Client: The target is a GyrI-like small molecule binding domain-containing protein from a Methanophagales archaeon, possibly just one domain of it: MKLAESGEVKVKTTKPQEVAFAVHKGSYQKLGEVFGKLVQWMEENRYAIVGPSVTVCYNDPHTTPEEELVSECQFPVRKRR

The starting design is an antibody Fv, numbered sequentially along each chain: VH: QVQLQQSGPGLVKPSQTLSLTCTVAGGSVSSNTIYWSWIRQPAGKGLEWIGRILYNVNTNYNPSLKSRVTISVDTSKNQFSLRLSSVTAEDTAVYYCARFSLLAGEFERGMDVWGKGTTVTVSS VL: AIRMTQSPSSLSASVGDRVTITCQASQDIGDDVNWYQQKPGKAPKLLIYVTDNLHTGVPSRFSGSGFGTDFTFTISSLQPEDIATYYCQQILSKQRTFGQGTKLEIK

Predicted complex (target, then binder):
């Protein structure tokens, strides 16, 4: 997959994709731990990763207290045989 | 095609820290779908898994070595490293780095790329 | 930690023979086993991943099977270049434990 150049803005359509996810309330500095638990769960439950991770940020970090931040860590997955 | 290039000293004195580095060529050490791994093999013996790192996500170590081992990443040099403290003669071995991909596809869930190995002797 | 026990520890066979190496896991690991070949002075080489998938470029005479705790690695017709030590590895747990190895020699 080739990425757009830095600073370039383009439009694309993505397809529906099954994800393994975990919701996190709190500091973004804890996201690595959340992704670690997610990866462990995926391996134990026989999911394969099919693309890059995604972090969904539900509220604005500039106006939301750190302890009230809500984010969602995702890996796109496919069930292993 | 990813290649792993190993560097580090071959002779270490007892009680010192063994430090080895593996440079990733043709790929990124900061991938969040690849475990970068260290394995060792004493002469004439089998393979012992030492530990792994998934960049910015987690590290895991062999429980028998856990108190002495640290694996880290240097993104500016595209490298990952092994530190093993308080070495003894029992740590004499060939040390390998390897990758393990979580990403589905033809290189999935196998240690498909290995460094050539670094022979480390712990001796006075 | 999950232990992997290989059998036999060494083996001699003739060119053309069917060679079988087994690996037993200390607990159910599903199909999460890999097989590696290592020639003297060289790094291990991945042959088979996840029980029965041949890695790219690996000859079809190599195969694997099993599920749960009992796994088999087979060379259907032994070739002179197959002299090596073979390792199984469990890949279920984070400690990717190797078996102790099987040294294969030609008679």
């Amino acid at each position: 997959m080739k990425l757009a150049e830095s600073g370039e803005v383009k439009v694309k359509t993505t397809k529906p994709q099954e994800v393994a996810f975990a919701v996190h309330k709190g500091s973004y500095q804890k996201l690595g731990e959340v992704f670690g638990k997610l990866v462990q769960w995926m391996e134990e439950n026989r999911y394969a990763i099919v693309g890059p991770s995604v972090t969904v940020c539900y509220n604005d970090p500039h106006t939301t207290p750190e302890e009230e931040l809500v984010s969602e860590c995702q890996f796109p997955v496919r069930k292993r045989r | 095609q990813v290649q792993l290039q190993q560097s580090g000293p071959g002779l270490v004195k007892p009680s010192q820290t063994l430090s080895l580095t593996c440079t990733v060529a043709g790929g990124s050490v900061s991938s969040n779908t690849i475990y970068w791994s260290w394995i060792r093999q004493p002469a004439g013996k089998g393979l012992e898994w030492i530990g792994r790192i998934l960049y910015n996500v987690n590290t895991n170590y062999n429980p028998s070595l856990k108190s002495r081992v640290t694996i880290s990443v240097d993104t500016s040099k595209n490298q990952f490293s092994l530190r093993l403290s308080s070495v003894t003669a029992e740590d004499t071995a060939v040390y390998y780095c390897a990758r393990f991909s979580l990403l589905a596809g033809e290189f999935e869930r196998g240690m498909d790329v290995w460094g050539k190995g670094t022979t480390v002797t712990v001796s006075s | 930690a999950i232990r992997m026990t290989q059998s036999p520890s060494s083996l001699s066979a003739s060119v053309g023979d069917r060679v079988t190496i087994t690996c037993q896991a200390s607990q159910d690991i599903g199909d999460d086993v890999n097989w590696y070949q290592q020639k003297p002075g060289k790094a291990p080489k991945l042959l088979i991943y996840v029980t029965d998938n041949l890695h790219t470029g690996v000859p079809s005479r190599f195969s694997g099977s099993g599920f749960g705790t009992d796994f088999t690695f087979t060379i259907s017709s032994l070739q002179p270049e197959d002299i090596a030590t073979y390792y199984c590895q469990q890949i279920l747990s984070k400690q990717r434990t190797f078996g102790q190895g099987t040294k294969l020699e030609i008679k």

How does it sit?

Consultant: The structures are models, and every verdict on binding comes from calculation rather than measurement. VH covers a target helix and neighboring strands. VH Tyr35 and Leu54 rest against target Val39, while Leu102 and Leu103 meet target Ile49, whose backbone hydrogen-bonds to that of VH Ala104. VH Arg52, VH Arg109 and VL Arg96 form salt bridges with target Glu43. VL aspartates 31, 32 and 52 face a basic patch of target Arg46, Arg80 and Arg81. This design is our first template, the best so far, against which a step is compared.

Client: What does the first step, VH Asn32→Gly with VH Arg109→Leu, do?

Consultant: Asn32 hydrogen-bonds to target Ser53 and touches Phe75; Arg109 bridges to Glu43 and lies against Arg80. The pair is predicted to weaken binding. Gly32 only grazes target Val39, and Leu109 keeps just the Arg80 contact. Losing either polar interaction could be responsible.

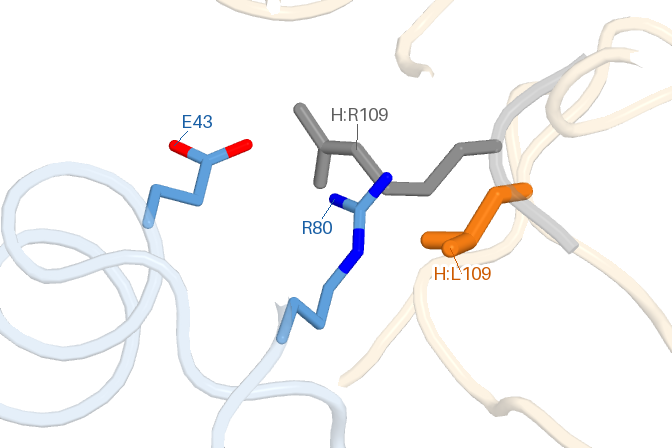
VH Arg109→Leu near target Glu43 and Arg80, with the old side chain gray, the new one orange and target residues blue. Throughout, dashed lines are the polar contacts of just the one model drawn; only those that persist from model to model count as bonds in the text.

Client: And VH Asn56→Leu with VH Leu103→Ile?

Consultant: Asn56 brushes target Gly32, and Leu103 lies against Ile49 and Val50. The calculation disfavors the pair. No reliable pose emerges, so contacts cannot explain why.

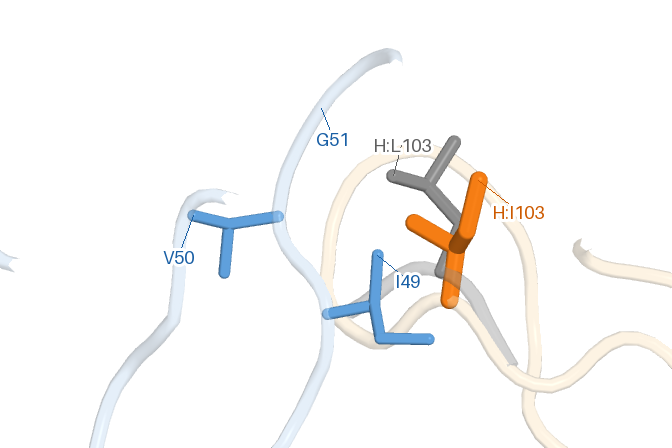
VH Leu103→Ile beside target Ile49, Val50 and Gly51.

Client: What about VL Thr51→Asp with VL Lys94→Tyr?

Consultant: Thr51 has no lasting contact, and Lys94 just reaches target Gln40. The modelled interaction gets stronger, making this the template. Neither new residue touches more than before, but VH Tyr55, Asn58 and Asn60 gain contacts with target Phe35, Gly36 and Gln40, respectively. The benefit may be indirect, or Asp51 may complement the basic patch from a distance.

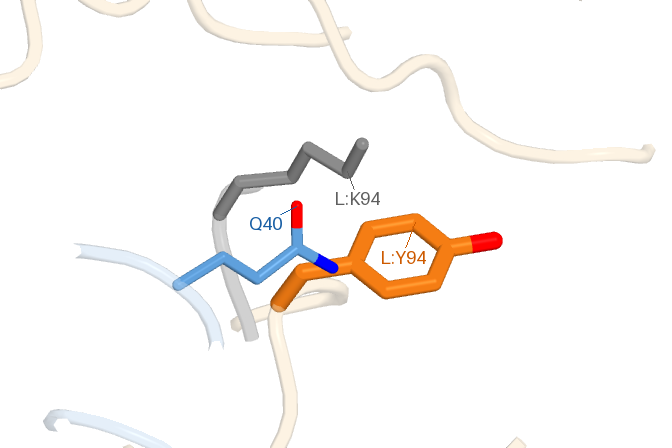
VL Lys94→Tyr near target Gln40.

Client: What follows from VL Gly30→Tyr?

Consultant: Gly30 scarcely meets target Arg46. This substitution is predicted to strengthen binding and joins the template. Tyr30 lies against Arg46, probably supplying surface that glycine lacks; aromatic rings suit arginine's flat, charged end. VH Tyr35 also gains a hydrogen bond to target Glu43, though the recent VH Tyr55 and Asn60 contacts go.

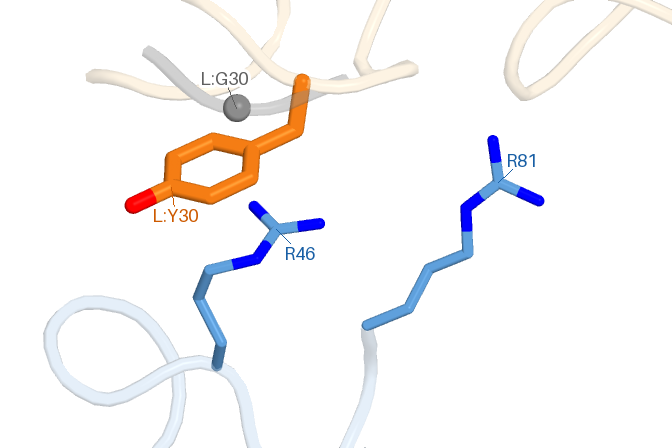
VL Gly30→Tyr with target Arg46 and Arg81.

Client: How about VH Phe100→Asn with VH Leu102→His?

Consultant: Phe100 grazes target Glu43, while Leu102 sits against Glu43 and Ile49. The result is a far poorer predicted binder, with no dependable pose. Polar groups may fit badly in this hydrophobic part of CDR-H3, but that is conjecture.

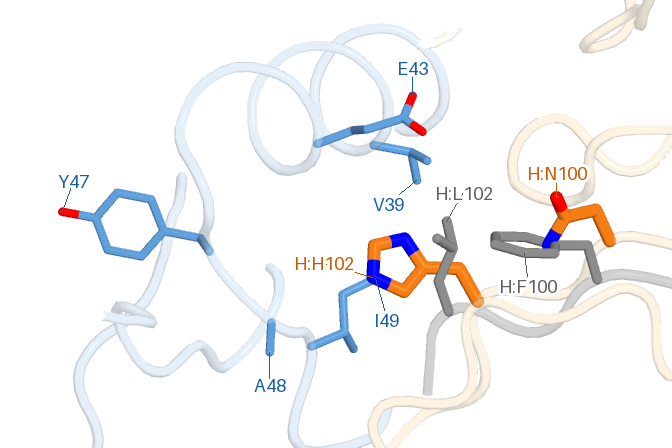
VH Leu102→His and Phe100→Asn with target Val39, Glu43, Tyr47, Ala48 and Ile49.

Client: And VH Leu54→Val with VH Arg109→Lys?

Consultant: Leu54 covers target Val39; Arg109 meets Glu43 and Arg80. Predicted binding weakens. Val54 only skims Gly36, and Lys109 keeps the salt bridge but no longer lies against Arg80. Both side chains are smaller, so lost packing is a plausible cause.

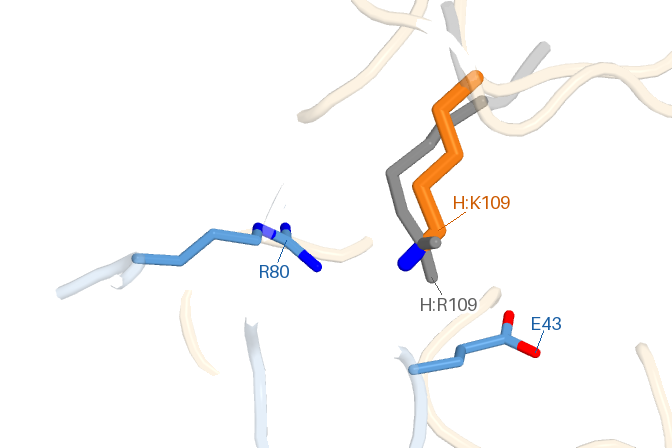
VH Arg109→Lys with target Glu43 and Arg80.

Client: What does VH Phe100→Leu do alone?

Consultant: Phe100 has only its faint contact with target Glu43. The substitution is disfavored by the calculation. Leu100 makes no stable contact, and VH Tyr35 and Arg109 lose their bonds to Glu43, although VH Glu108 gains a bridge to target Arg80. Position 100 may act by shaping its neighbors.

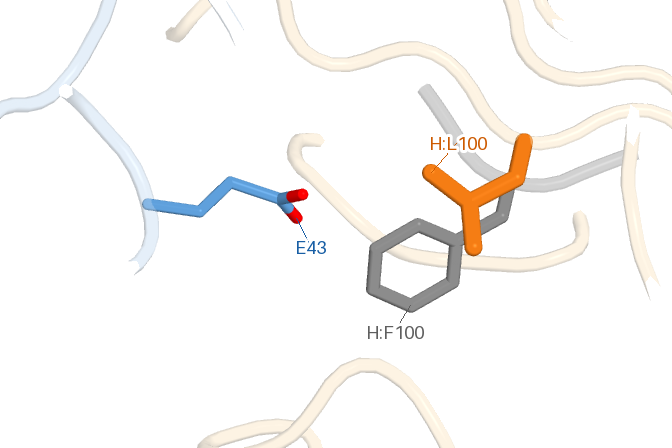
VH Phe100→Leu near target Glu43.

Client: Next, VL Asp32→Arg with VL Val50→Leu?

Consultant: Asp32 bridges to target Arg46 and Arg80, which Val50 merely brushes. This design is expected to be a much weaker binder. Arg32 hydrogen-bonds to the target's Arg81 backbone but puts positive charge beside Arg46, and VH Arg109 loses its hold on Glu43 and Arg80. Leu50 touches as little as valine, so charge reversal is the likelier cause.

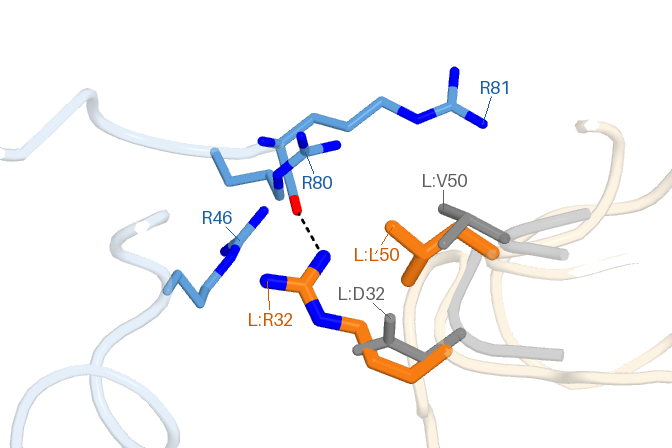
VL Asp32→Arg and Val50→Leu with target Arg46, Arg80 and Arg81.

Client: And VH Asn60→Asp with VL Val50→Lys?

Consultant: Asn60 lightly touches target Gln40, as Val50 does Arg80. The modelled interaction gets weaker. Asp60 hydrogen-bonds to Gln40, but Lys50 finds no partner, and VH Asn32 and Thr33 leave target Phe75. That shift, or lysine near the basic patch, may outweigh the new bond.

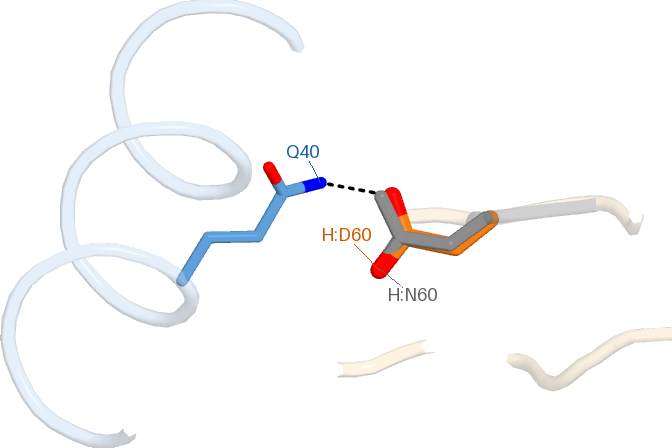
VH Asn60→Asp near target Gln40, with the old binder laid onto the new pose.

Client: What about VH Phe100→Met with VL Tyr94→Lys?

Consultant: Phe100 skims target Glu43, and Tyr94 now has no regular contact. The calculation favors the pair, which becomes the template. The restored Lys94 bridges to target Glu44, and VH Glu108 to Arg80. Met100 stays off the target, though its flexible chain may support the loop better than leucine did. The two contributions cannot be separated, but Tyr94 appears dispensable.

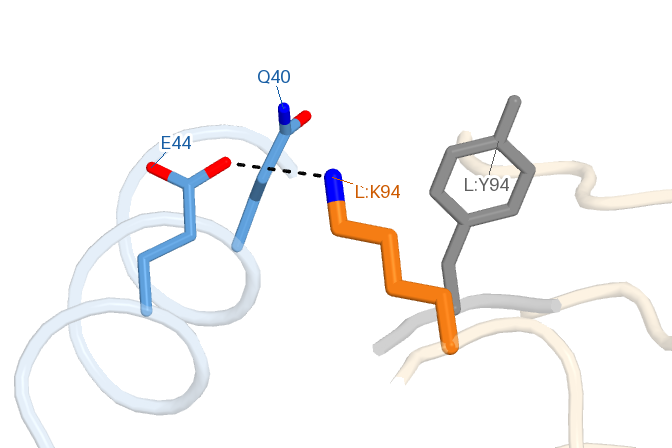
VL Tyr94→Lys with target Gln40 and Glu44.

Client: Then VH Tyr35→Asn with VH Arg52→Lys?

Consultant: Tyr35 covers target Val39 and hydrogen-bonds to Glu43, which also pairs with Arg52. These substitutions give a poorer predicted binder. Neither replacement holds on to the target. Lysine keeps the charge, so reach and hydrogen-bond geometry probably matter too.

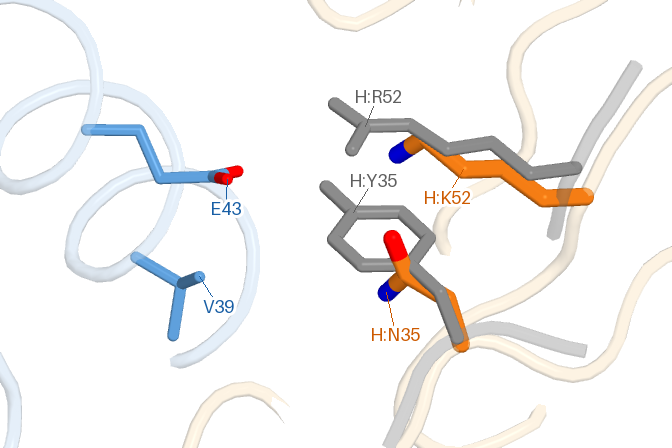
VH Tyr35→Asn and Arg52→Lys with target Val39 and Glu43.

Client: How do VH Asn58→Gln and VH Leu102→Ile fare?

Consultant: Asn58 nestles against target Gly36 and hydrogen-bonds to its backbone; Leu102 spans Val39 and Ile49. Binding is predicted to weaken. Ile102 keeps both partners, whereas Gln58 only brushes Gly36 and Gln40. Glutamine may be too long for that close fit.

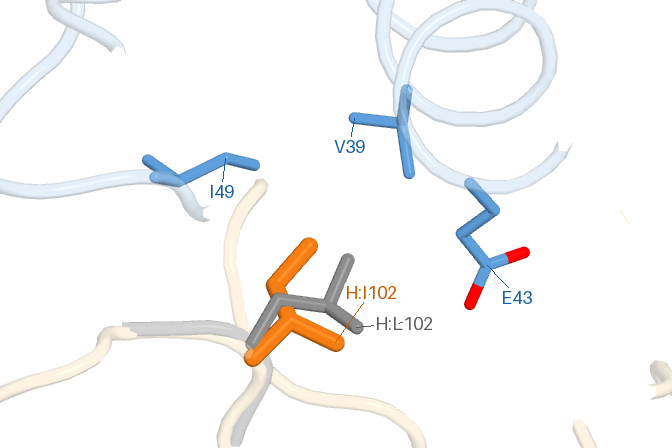
VH Leu102→Ile with target Val39, Glu43 and Ile49.

Client: And VH Asn32→Gln with VH Leu54→Val?

Consultant: Asn32 engages target Ser53 and Phe75, and Leu54 rests on Val39. The calculation strongly disfavors this step. Gln32 keeps its partners and adds Phe35, but Val54 loses contact, and VH Arg52 and Asn58 lose their bonds to target Glu43 and Gly36. Valine again seems too short, though glutamine could also displace the loops.

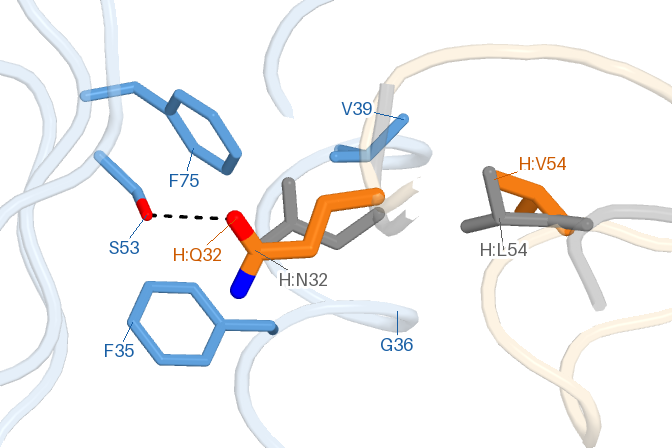
VH Asn32→Gln and Leu54→Val with target Phe35, Gly36, Val39, Ser53 and Phe75.

Client: What of VH Leu103→Trp with VH Arg109→Asp?

Consultant: Leu103 touches target Ile49 and Gly51. Arg109 lies against Arg80, close to its positive charge and that of Arg46. The modelled interaction gets much weaker. Trp103 adds Val50 and Pro52, and Asp109 bridges to Arg80, yet VH Asn32 leaves target Ser53 and Phe75, and VH Leu102 leaves Val39. These local gains may push other anchors out of place.

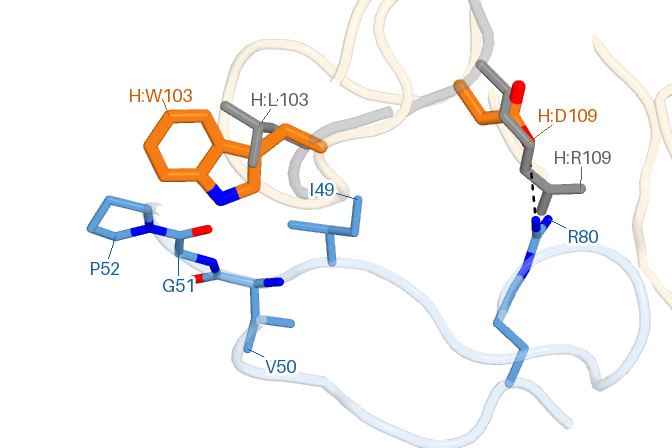
VH Leu103→Trp and Arg109→Asp with target Ile49, Val50, Gly51, Pro52 and Arg80.

Client: And VH Arg52→Val with VH Asn58→Asp?

Consultant: Arg52 pairs with target Glu43, and Asn58 bonds to the Gly36 backbone. A far weaker binder is expected. Both positions lose contact, though VL Arg96 picks up Glu43. Valine cannot form a salt bridge, and aspartate cannot donate a hydrogen bond to a backbone carbonyl, which may explain it.

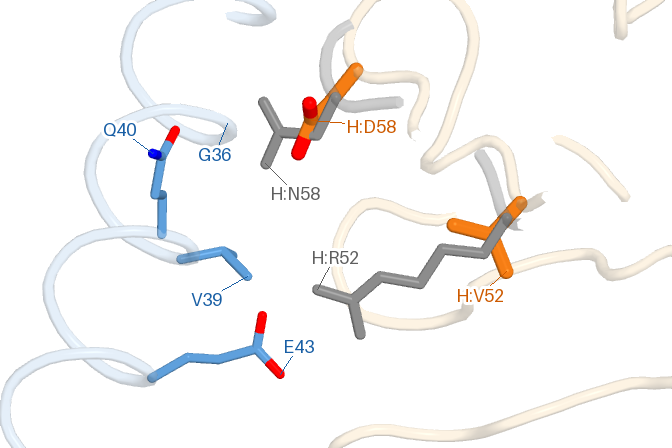
VH Asn58→Asp and Arg52→Val with target Gly36, Val39, Gln40 and Glu43.

Client: What if VH Asn58→Asp comes with VH Arg109→Lys?

Consultant: Asn58 holds target Gly36, and Arg109 leans on Arg80. Predicted binding weakens greatly. Asp58 detaches, Lys109 stays near Arg80's charge without packing, and VH Tyr35 loses its bond to target Glu43. Both steps containing Asp58 fare badly, which casts suspicion on it without isolating it.

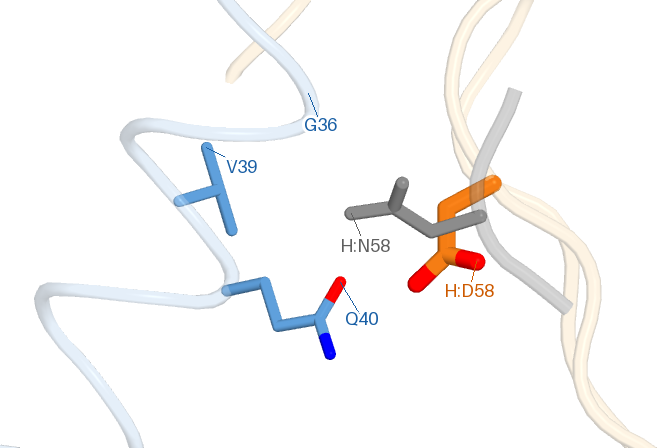
VH Asn58→Asp with target Gly36, Val39 and Gln40.

Client: And VH Asn56→Ser with VL Tyr30→Ile?

Consultant: Asn56 has no persistent contact, while Tyr30 lies against target Arg46. Predicted binding is essentially unchanged, and the template stays. Ser56 remains free and Ile30 also covers Arg46, suggesting that position 30 needs bulk more than a ring.

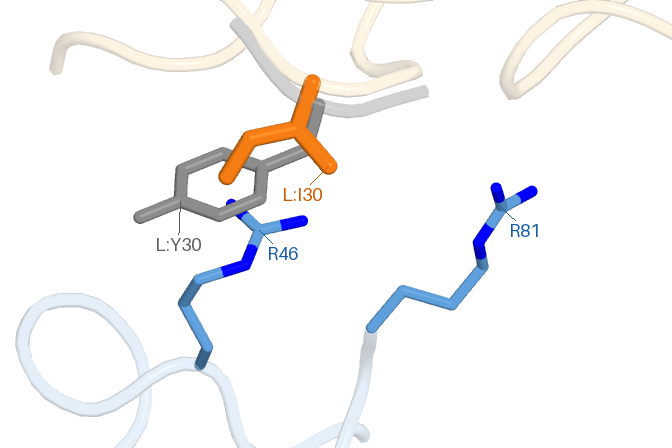
VL Tyr30→Ile with target Arg46 and Arg81.

Client: Which design comes out best?

Consultant: The template from step ten, carrying VH Phe100→Met, VL Gly30→Tyr and VL Thr51→Asp. It is a far better predicted binder than the start, with a confidently modelled interface: VH: QVQLQQSGPGLVKPSQTLSLTCTVAGGSVSSNTIYWSWIRQPAGKGLEWIGRILYNVNTNYNPSLKSRVTISVDTSKNQFSLRLSSVTAEDTAVYYCARMSLLAGEFERGMDVWGKGTTVTVSS VL: AIRMTQSPSSLSASVGDRVTITCQASQDIYDDVNWYQQKPGKAPKLLIYVDDNLHTGVPSRFSGSGFGTDFTFTISSLQPEDIATYYCQQILSKQRTFGQGTKLEIK

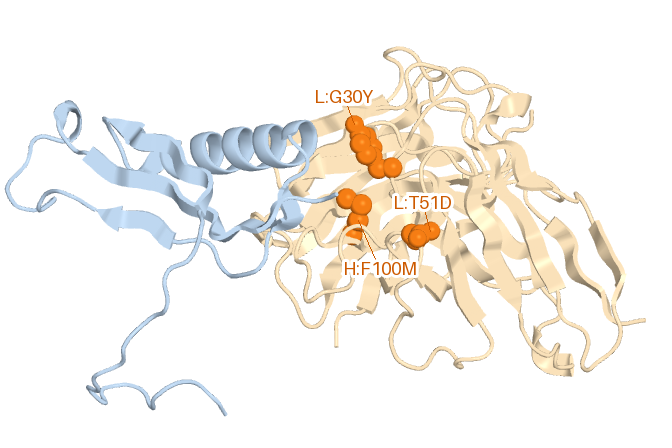
The final complex, with target pale blue, binder pale orange and side chains differing from the start as orange spheres.

Client: So what does this target want from a binder?

Consultant: The predictions favor leucines at VH 54, 102 and 103 over the hydrophobic surface around target Val39 and Ile49. They favor VH Tyr35 and Arg52 at target Glu43, and short amides, VH Asn32 and Asn58, at target Ser53 and Gly36. At the edges, they favor VL Lys94 opposite target Glu44, acidic VL Asp31 and Asp32 toward the basic patch, and bulk at VL 30 against target Arg46. Behind the contacts, VH 100 appears to suit methionine or phenylalanine better than leucine.

They disfavor designs that shorten VH Leu54, acidify VH 58, add positive charge at VL 32 or 50, or replace VH Arg109, despite its positive neighbors. Most of these lessons come from paired substitutions, so individual roles remain inferences. Above all, the predictions favor adding contacts while leaving the existing anchors in place.